# Side-chain replacements in a minibinder against a phosphoglycerate mutase family protein

The target was a phosphoglycerate mutase family protein.

Target sequence: MGWFGDDSDQANAYNTTQNDQPHEASWSHELIAGAAAYEAARAYEKHCEANGAPASHDEAKALLAGFGGAFVDREVETKGLDWIDKEKAKSQAQQQAEDGLAQSGQF

Starting binder sequence: SSAAVSREIDRLADRAFAAVEHGTPEQIREIMRELRELAQRANPLQKMRIQNLLNLLAEALRQ

Predicted structure:
């Protein structure tokens, strides 16, 4: 009797089941920060459509931080995410949004 | 058109958020593929939005 031969069907089914399992995730700091970075960029796009591009990189960063921070505050409150450290989530969101701004080539 | 790309990003974002909460890994990977294809037609600001969605979806796959 092969040590893993009979168990490899179990292992294969185990891997297949894991790959097909739907996400029933609670929102983590990382997921909140990512969503906030996206929403900050979207709000920033709408701001620029209405008002033109900011005069400086610092102004762009401040807008992104404000939009992202507002998203975090709202989502933590409305989803009841009491385990989320809002300042940690805002800091991560700000970093991701600033990285995206740099990669955009706008400044 | 630029407006068409932004609208498509919005559509993919709705799917992305739903997939983070209730999607399968395969659904997440499909959205990421569509985002990468769309990025080829995106201006720099649109690319920033797309990259943020890609990062979100990649994080969801890690959890």
């Amino acid at each position: 009797m092969g040590w893993f031969g009979d168990d490899s069907d179990q292992a294969n089914a185990y891997n297949t089941t894991q790959n097909d399992q739907p996400h029933e995730a609670s929102w983590s700091h990382e997921l909140i920060a990512g969503a906030a970075a996206y929403e900050a960029a979207r709000a920033y796009e709408k701001h620029c459509e209405a008002n033109g591009a900011p005069a400086s990189h610092d102004e762009a960063k401040a807008l992104l931080a404000g939009f992202g921070g507002a998203f975090v505050d709202r989502e933590v409150e409305t989803k009841g995410l009491d385990w989320i450290d809002k300042e940690k989530a805002k800091s991560q969101a700000q970093q991701q949004a600033e990285d995206g701004l740099a990669q955009s080539g706008q400044f | 058109s630029s407006a068409a790309v932004s609208r498509e990003i919005d559509r993919l974002a709705d799917r992305a958020f739903a997939a983070v909460e209730h999607g399968t890994p395969e659904q997440i990977r499909e959205i990421m593929r569509e985002l990468r294809e769309l990025a080829q037609r995106a201006n720099p600001l649109q690319k920033m939005r797309i990259q943020n969605l890609l990062n979100l979806l990649a994080e969801a796959l890690r959890q």

Every structure and outcome described here reflects a computed view of the interface, and none was measured in a laboratory.

## Contacts along the target from W27 to R42

Design 1 introduced D10T and L56N into the starting binder, which served as the first template (the best design so far). For this variant, the predicted binding affinity declined sharply. Binder L56, on helix 3, had rested against target L31 and G34, while binder D10, on helix 1, only grazed target Y38 and R42. The variant could not be placed reliably. A polar amide may have suited the nonpolar patch poorly, but the two replacements were not separated.

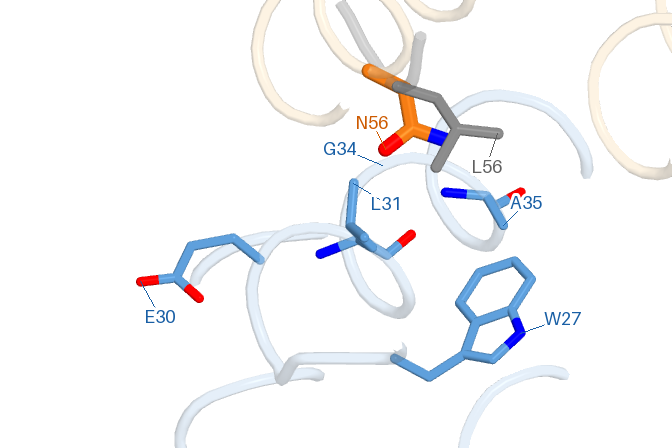
Binder L56N near target L31, G34 and A35, with the old side chain in gray, the new one in orange and target residues in blue. Dashes in these pictures mark polar contacts in a single prediction; a bond that most other predictions lack is treated as absent in the text.

Design 2, carrying I9M and N52W, was predicted to associate far less readily than the template. Binder N52 had hydrogen-bonded to the backbone of target A37. Tryptophan lost that bond and spread onto target A41, Q96, A97 and G100, while binder M9 exchanged packing against target Y38 for a backbone hydrogen bond. Binder F17, L45 and M48 lost contact with target Y38, Y44 and A41, respectively, suggesting that the new side chains disturbed the surrounding fit.

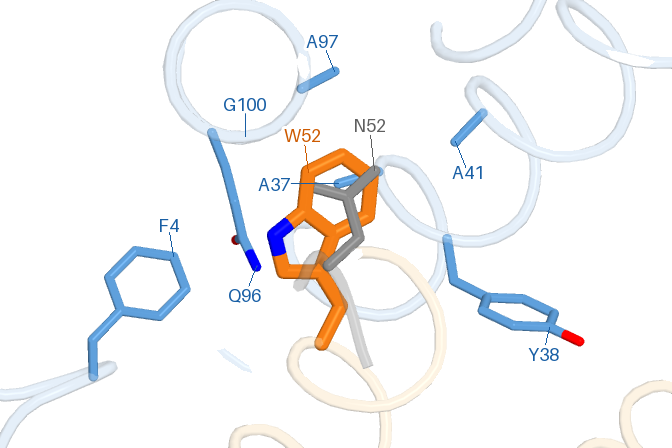
Binder N52W near target A37, Y38, A41, Q96, A97 and G100.

Design 3 combined D10F with E21W and, benchmarked against the template, ranked far lower for predicted binding. Binder F10 leaned on target R42. Binder W21 covered target A25, S26 and W27 but lacked the glutamate's hydrogen bond to W27. Elsewhere, binder Q51 met target Q103, and binder V20 parted from target W27. The added packing apparently did not make up for what was lost.

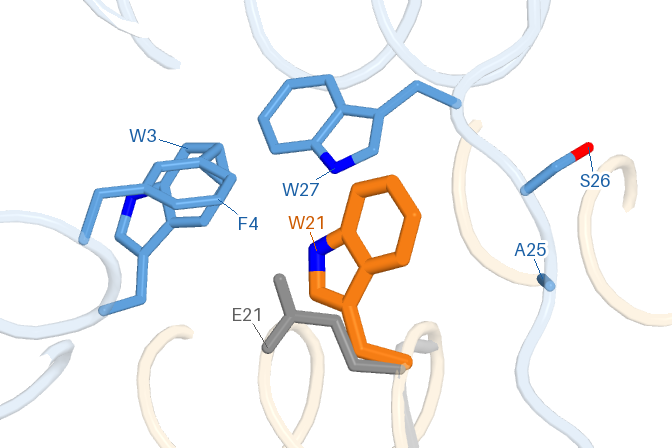
Binder E21W near target A25, S26 and W27, with the old binder superimposed on the new pose.

For design 4, with D10P alone, the predicted affinity fell steeply. The aspartate had made only glancing contact with target Y38 and R42, and proline still brushed Y38, so the contacts explained little. Proline lacks the backbone amide hydrogen that a helix uses for bonding, and it may have distorted binder helix 1.

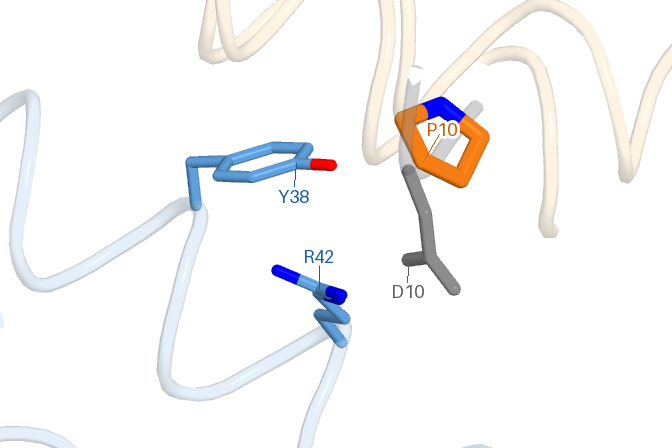
Binder D10P near target Y38 and R42.

Design 5, the E21H variant, was expected to associate less readily than the template. Histidine preserved both the hydrogen bond and the packing with target W27, but neighboring binder V20 no longer lay against that ring. This loss, or removal of the negative charge, may have accounted for the decline.

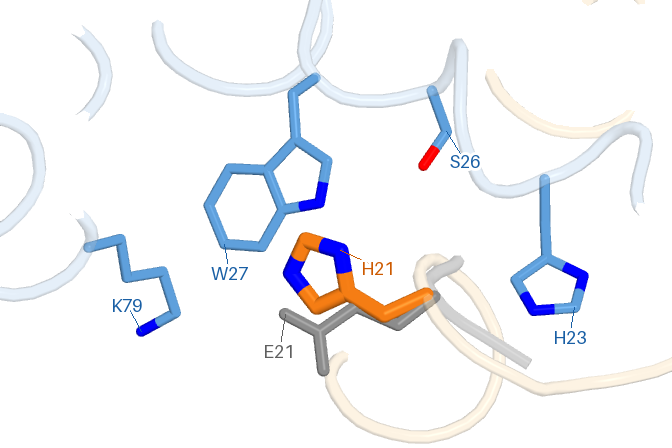
Binder E21H near target H23, S26, W27 and K79.

Design 6 paired A13V with N52H and ranked far below the template for predicted binding. Binder A13 and N52 had both lain against target Y38, with N52 also bonding to the backbone of target A37. No dependable model of the new complex emerged. Crowding around target Y38 was a plausible cause, although neither replacement could be blamed individually.

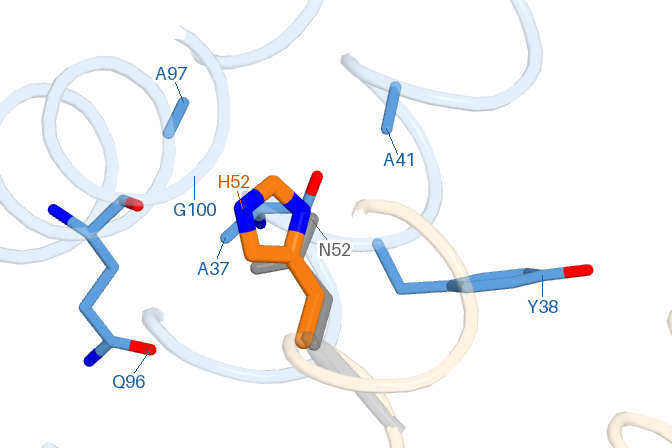
Binder N52H near target A37, Y38 and A41, with the variant superimposed on the earlier design's pose.

For design 7, with I9V and E21D, the predicted affinity improved. Each replacement shortened a side chain by one carbon while preserving its character. Binder V9 still sat against target Y38, and binder D21 kept the hydrogen bond to target W27 without the glutamate's packing. These contacts did not explain the gain, and neither replacement was tested alone. Both were carried forward in the new template.

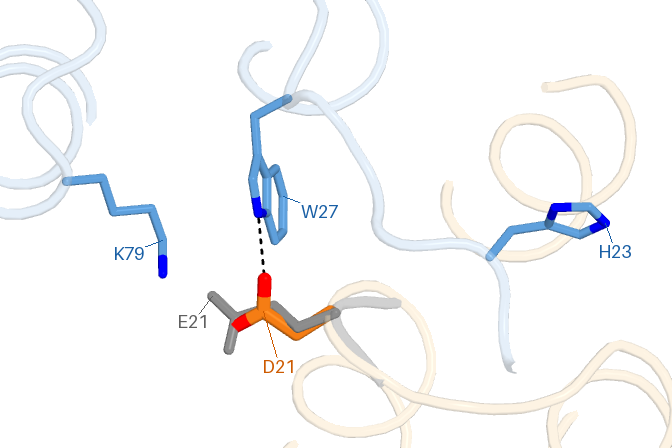
Binder E21D near target H23, W27 and K79.

## The nonpolar surface around target L31 and A35

Design 8, bearing F17W and V20L, was predicted to associate less readily than the template. Binder W17 retained the phenylalanine's contacts with target A35 and Y38 and also reached target W3. Binder V20 had nestled against target W27 and L31, whereas leucine merely skimmed target W3. Binder L45 and L56 gained contacts with target C48 and A35, respectively, but binder D21 lost its hydrogen bond. The larger pair appeared to loosen the hold on target W27.

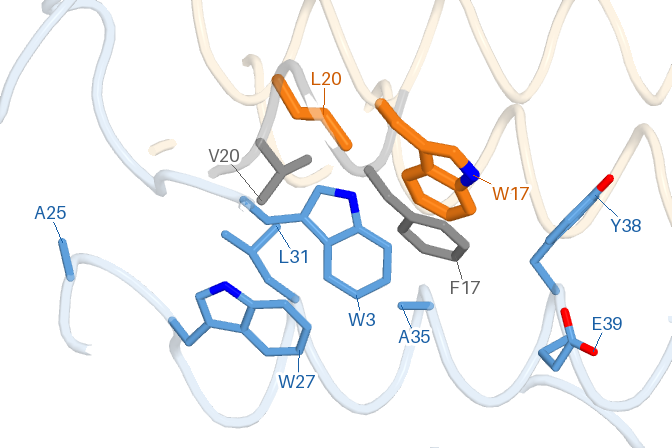
Binder F17W and V20L near target W3, W27, L31, A35 and Y38.

Design 9 introduced V20Y and M48A and, compared with the template, ranked much lower for predicted binding. The binder adopted a different pose, in which its Y20 lay against target E59, A62 and L63 instead of W27 and L31. Binder M48 had bridged target A41, G100 and L101, while alanine only grazed target D73 and K86. Added bulk at one position, lost bulk at the other, or both may have disfavored the original arrangement.

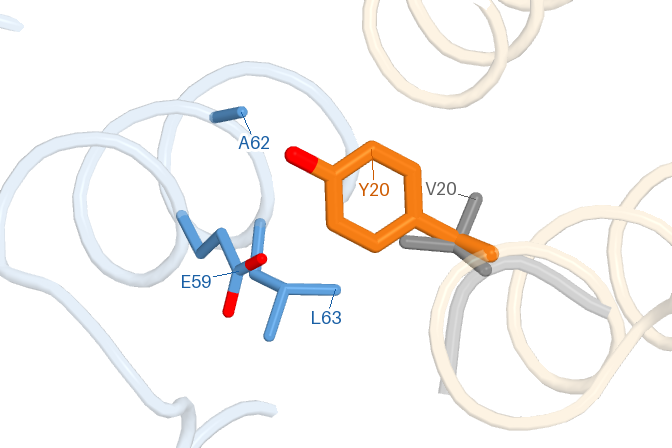
Binder V20Y near target E59, A62 and L63, with the old binder superimposed on the new pose.

For design 10, with F17Y and Q63R, the computed affinity dropped substantially. In the template, binder F17 covered target A35 and Y38, and the binder's terminal Q63 hydrogen-bonded to target S28 while touching target L31. The variant's placement was too uncertain to assign contacts. Burying a hydroxyl or adding a terminal positive charge could each have been costly.

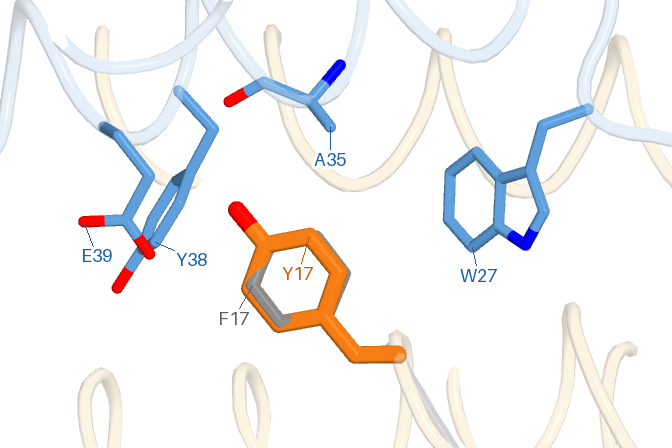
Binder F17Y near target A35, Y38 and E39, with the variant superimposed on the earlier design's pose.

Design 11 carried only F17I and was predicted to associate far less readily than the template. No reliable pose remained once the ring facing target A35 and Y38 was removed. Because isoleucine is also nonpolar, the result suggested that this position depended on the reach and flat shape of phenylalanine as well as its hydrophobicity.

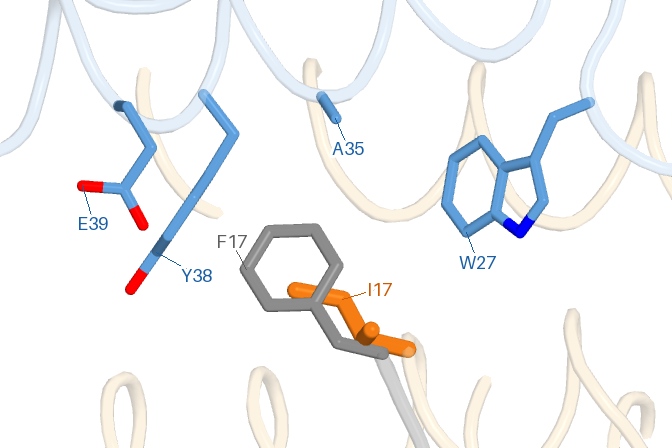
Binder F17I near target W27, A35, Y38 and E39.

Design 12 joined F17Y to M48V and ranked far beneath the template for modelled binding. Its position on the target was unresolved. The short, branched valine probably could not span target A41, G100 and L101 as methionine had. However, F17Y was shared with design 10, so a hydroxyl near target A35 and Y38 might have explained both results.

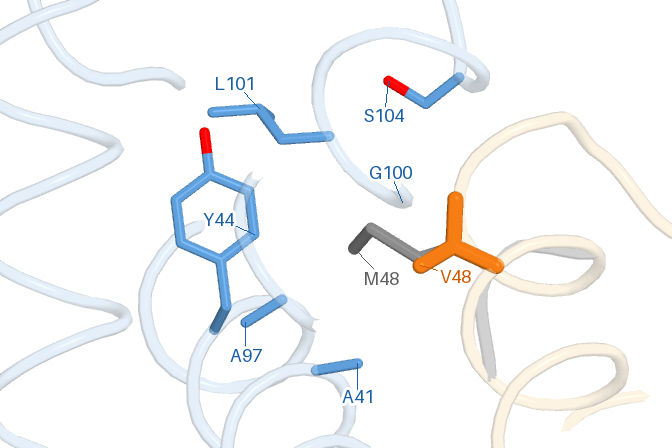
Binder M48V near target A41, G100 and L101, with the variant superimposed on the earlier design's pose.

For design 13, with S6N and L56S, the predicted affinity declined greatly. Binder S6 had hydrogen-bonded to target E45, and binder L56 had covered target L31 and G34. The new contacts could not be established. Glycine leaves a hollow on a helix surface that leucine can fill, so a polar residue at binder position 56 may have been harmful, although, as in design 1, a second replacement accompanied it.

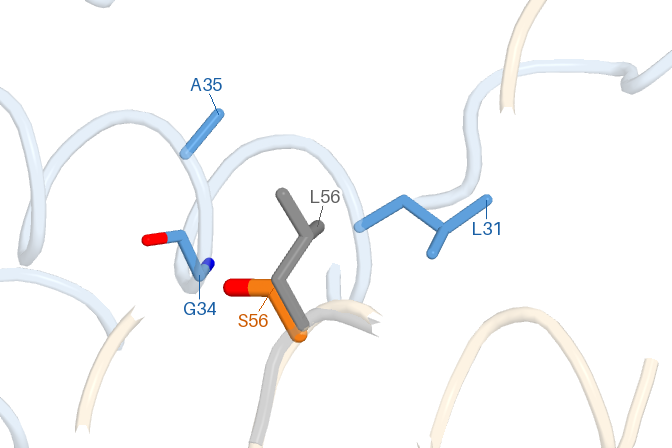
Binder L56S near target L31, G34 and A35, with the variant superimposed on the earlier design's pose.

## The center around target Y38 and its flanks

Design 14, the N52L variant, was predicted to associate more readily than the template. Leucine gave up the hydrogen bond to the backbone of target A37, stayed against target A37 and Y38, and reached target Q96. Binder M48 also gained packing with target L64, and binder R49 with target E45. A moderately sized nonpolar side chain seemed to fit here without the disruption seen in design 2, repaying the lost bond. N52L joined I9V and E21D in the template.

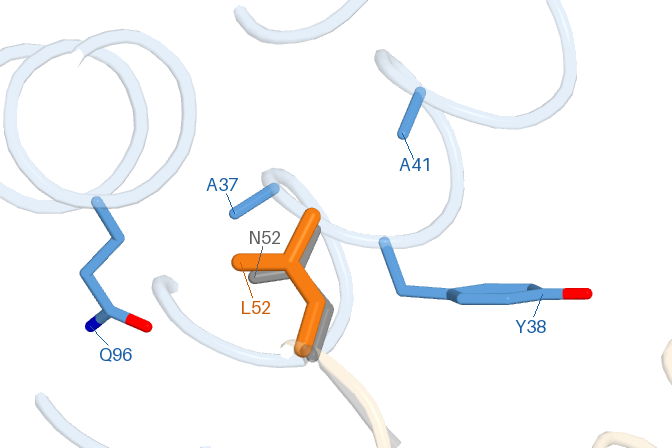
Binder N52L near target A37, Y38, A41 and Q96.

Design 15 added L45F and, benchmarked against the template, ranked about equally for predicted binding. Leucine had touched target Y44, and phenylalanine extended that contact to target E45, C48 and Q106. Binder R49 meanwhile lost its packing against target E45, which may have offset the gain. The replacement was not retained.

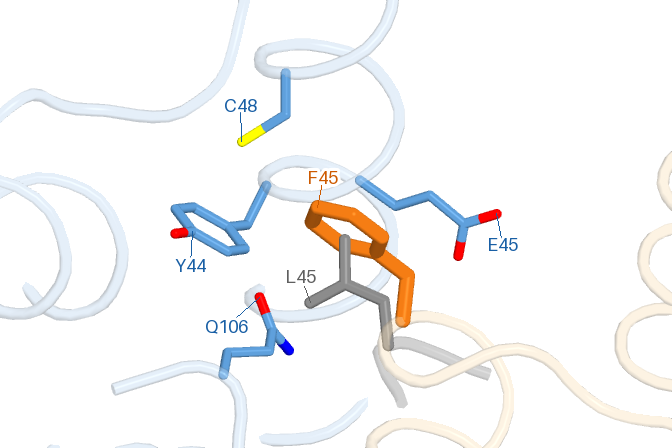
Binder L45F near target Y44, E45, C48 and Q106.

For design 16, with V20W, the predicted affinity declined. The tryptophan met target F4 instead of W27 and L31, and the binder shifted. Binder V9 left target Y38, binder F17 left target A35, and binder D21 lost its hydrogen bond to target W27. Together with designs 8 and 9, this suggested that the site had little room for anything larger than valine.

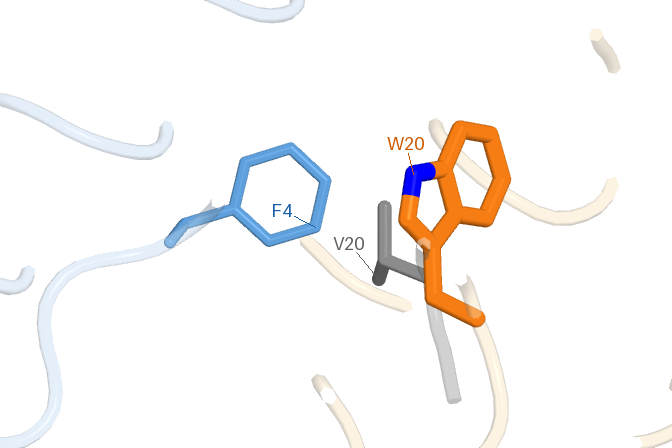
Binder V20W near target F4, with the old binder superimposed on the new pose.

Design 17, containing S6H and L53Y, was expected to associate much less readily than the template. Binder S6 had bonded to target E45, and binder L53 had abutted target Y38. The variant gave no trustworthy pose. Either ring might have crowded its site, but their effects could not be distinguished.

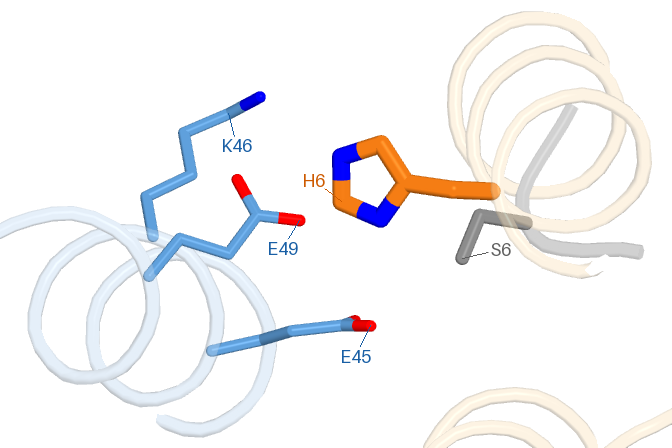
Binder S6H near target E45, K46 and E49.

Design 18 combined D10N with R49K and ranked lower than the template for predicted binding. In this template, binder D10 formed a salt bridge with target R42, whereas neutral asparagine scarcely reached target Y38 and R42. Binder K49 kept the salt bridge to target E45 and the packing against target Y38, A41 and R42, but lost the arginine's hydrogen bond to Y38 and its packing against E45. The pose shifted, and binder S6 no longer bonded to target E45. These losses appeared to outweigh any relief from removing the close approach of like charges between binder R49 and target R42.

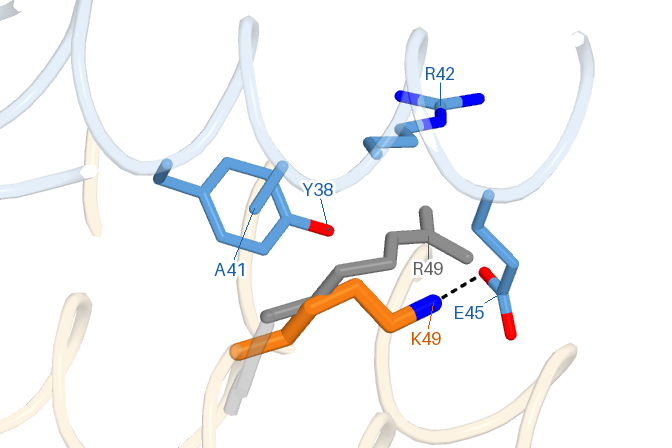
Binder R49K near target Y38, A41, R42 and E45.

## The interface as a whole

The best design overall was design 14, which carried I9V, E21D and N52L. It ranked far above the starting binder for predicted binding, and its interface was modelled with confidence.

Final binder sequence: SSAAVSREVDRLADRAFAAVDHGTPEQIREIMRELRELAQRANPLQKMRIQLLLNLLAEALRQ

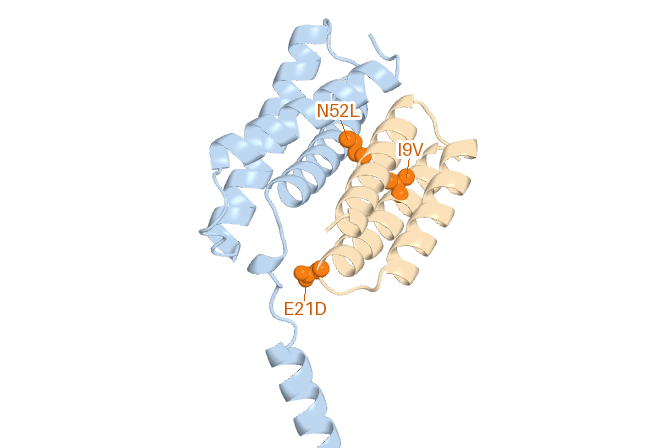
The whole final complex, with the target in pale blue, the binder in pale orange and the side chains changed by I9V, E21D and N52L as orange spheres.

The predictions favored a binder that surrounded target Y38 with closely fitted nonpolar side chains: V9, A13 and F17 from helix 1, and L52 and L53 from helix 3. Single replacements most directly supported phenylalanine at binder position 17, leucine at 52 and a small valine at 20, facing target W27 and L31. Paired replacements suggested a long, flexible nonpolar residue at binder position 48 and leucine at 56, while position 45 accepted leucine or phenylalanine.

Around this core, the favored design linked binder S6 and R49 to target E45, binder R49 to target Y38, binder D10 to target R42, binder D21 to target W27 and binder Q63 to target S28. The predictions argued against proline at binder position 10, isoleucine at 17, extra bulk at 20 and histidine at 21. Less directly, they disfavored larger rings at 17, short side chains at 48, aromatic ones at 52 and polar ones at 56. Overall, they favored preserving the fit around target W27 and Y38 over reaching more surface with larger side chains.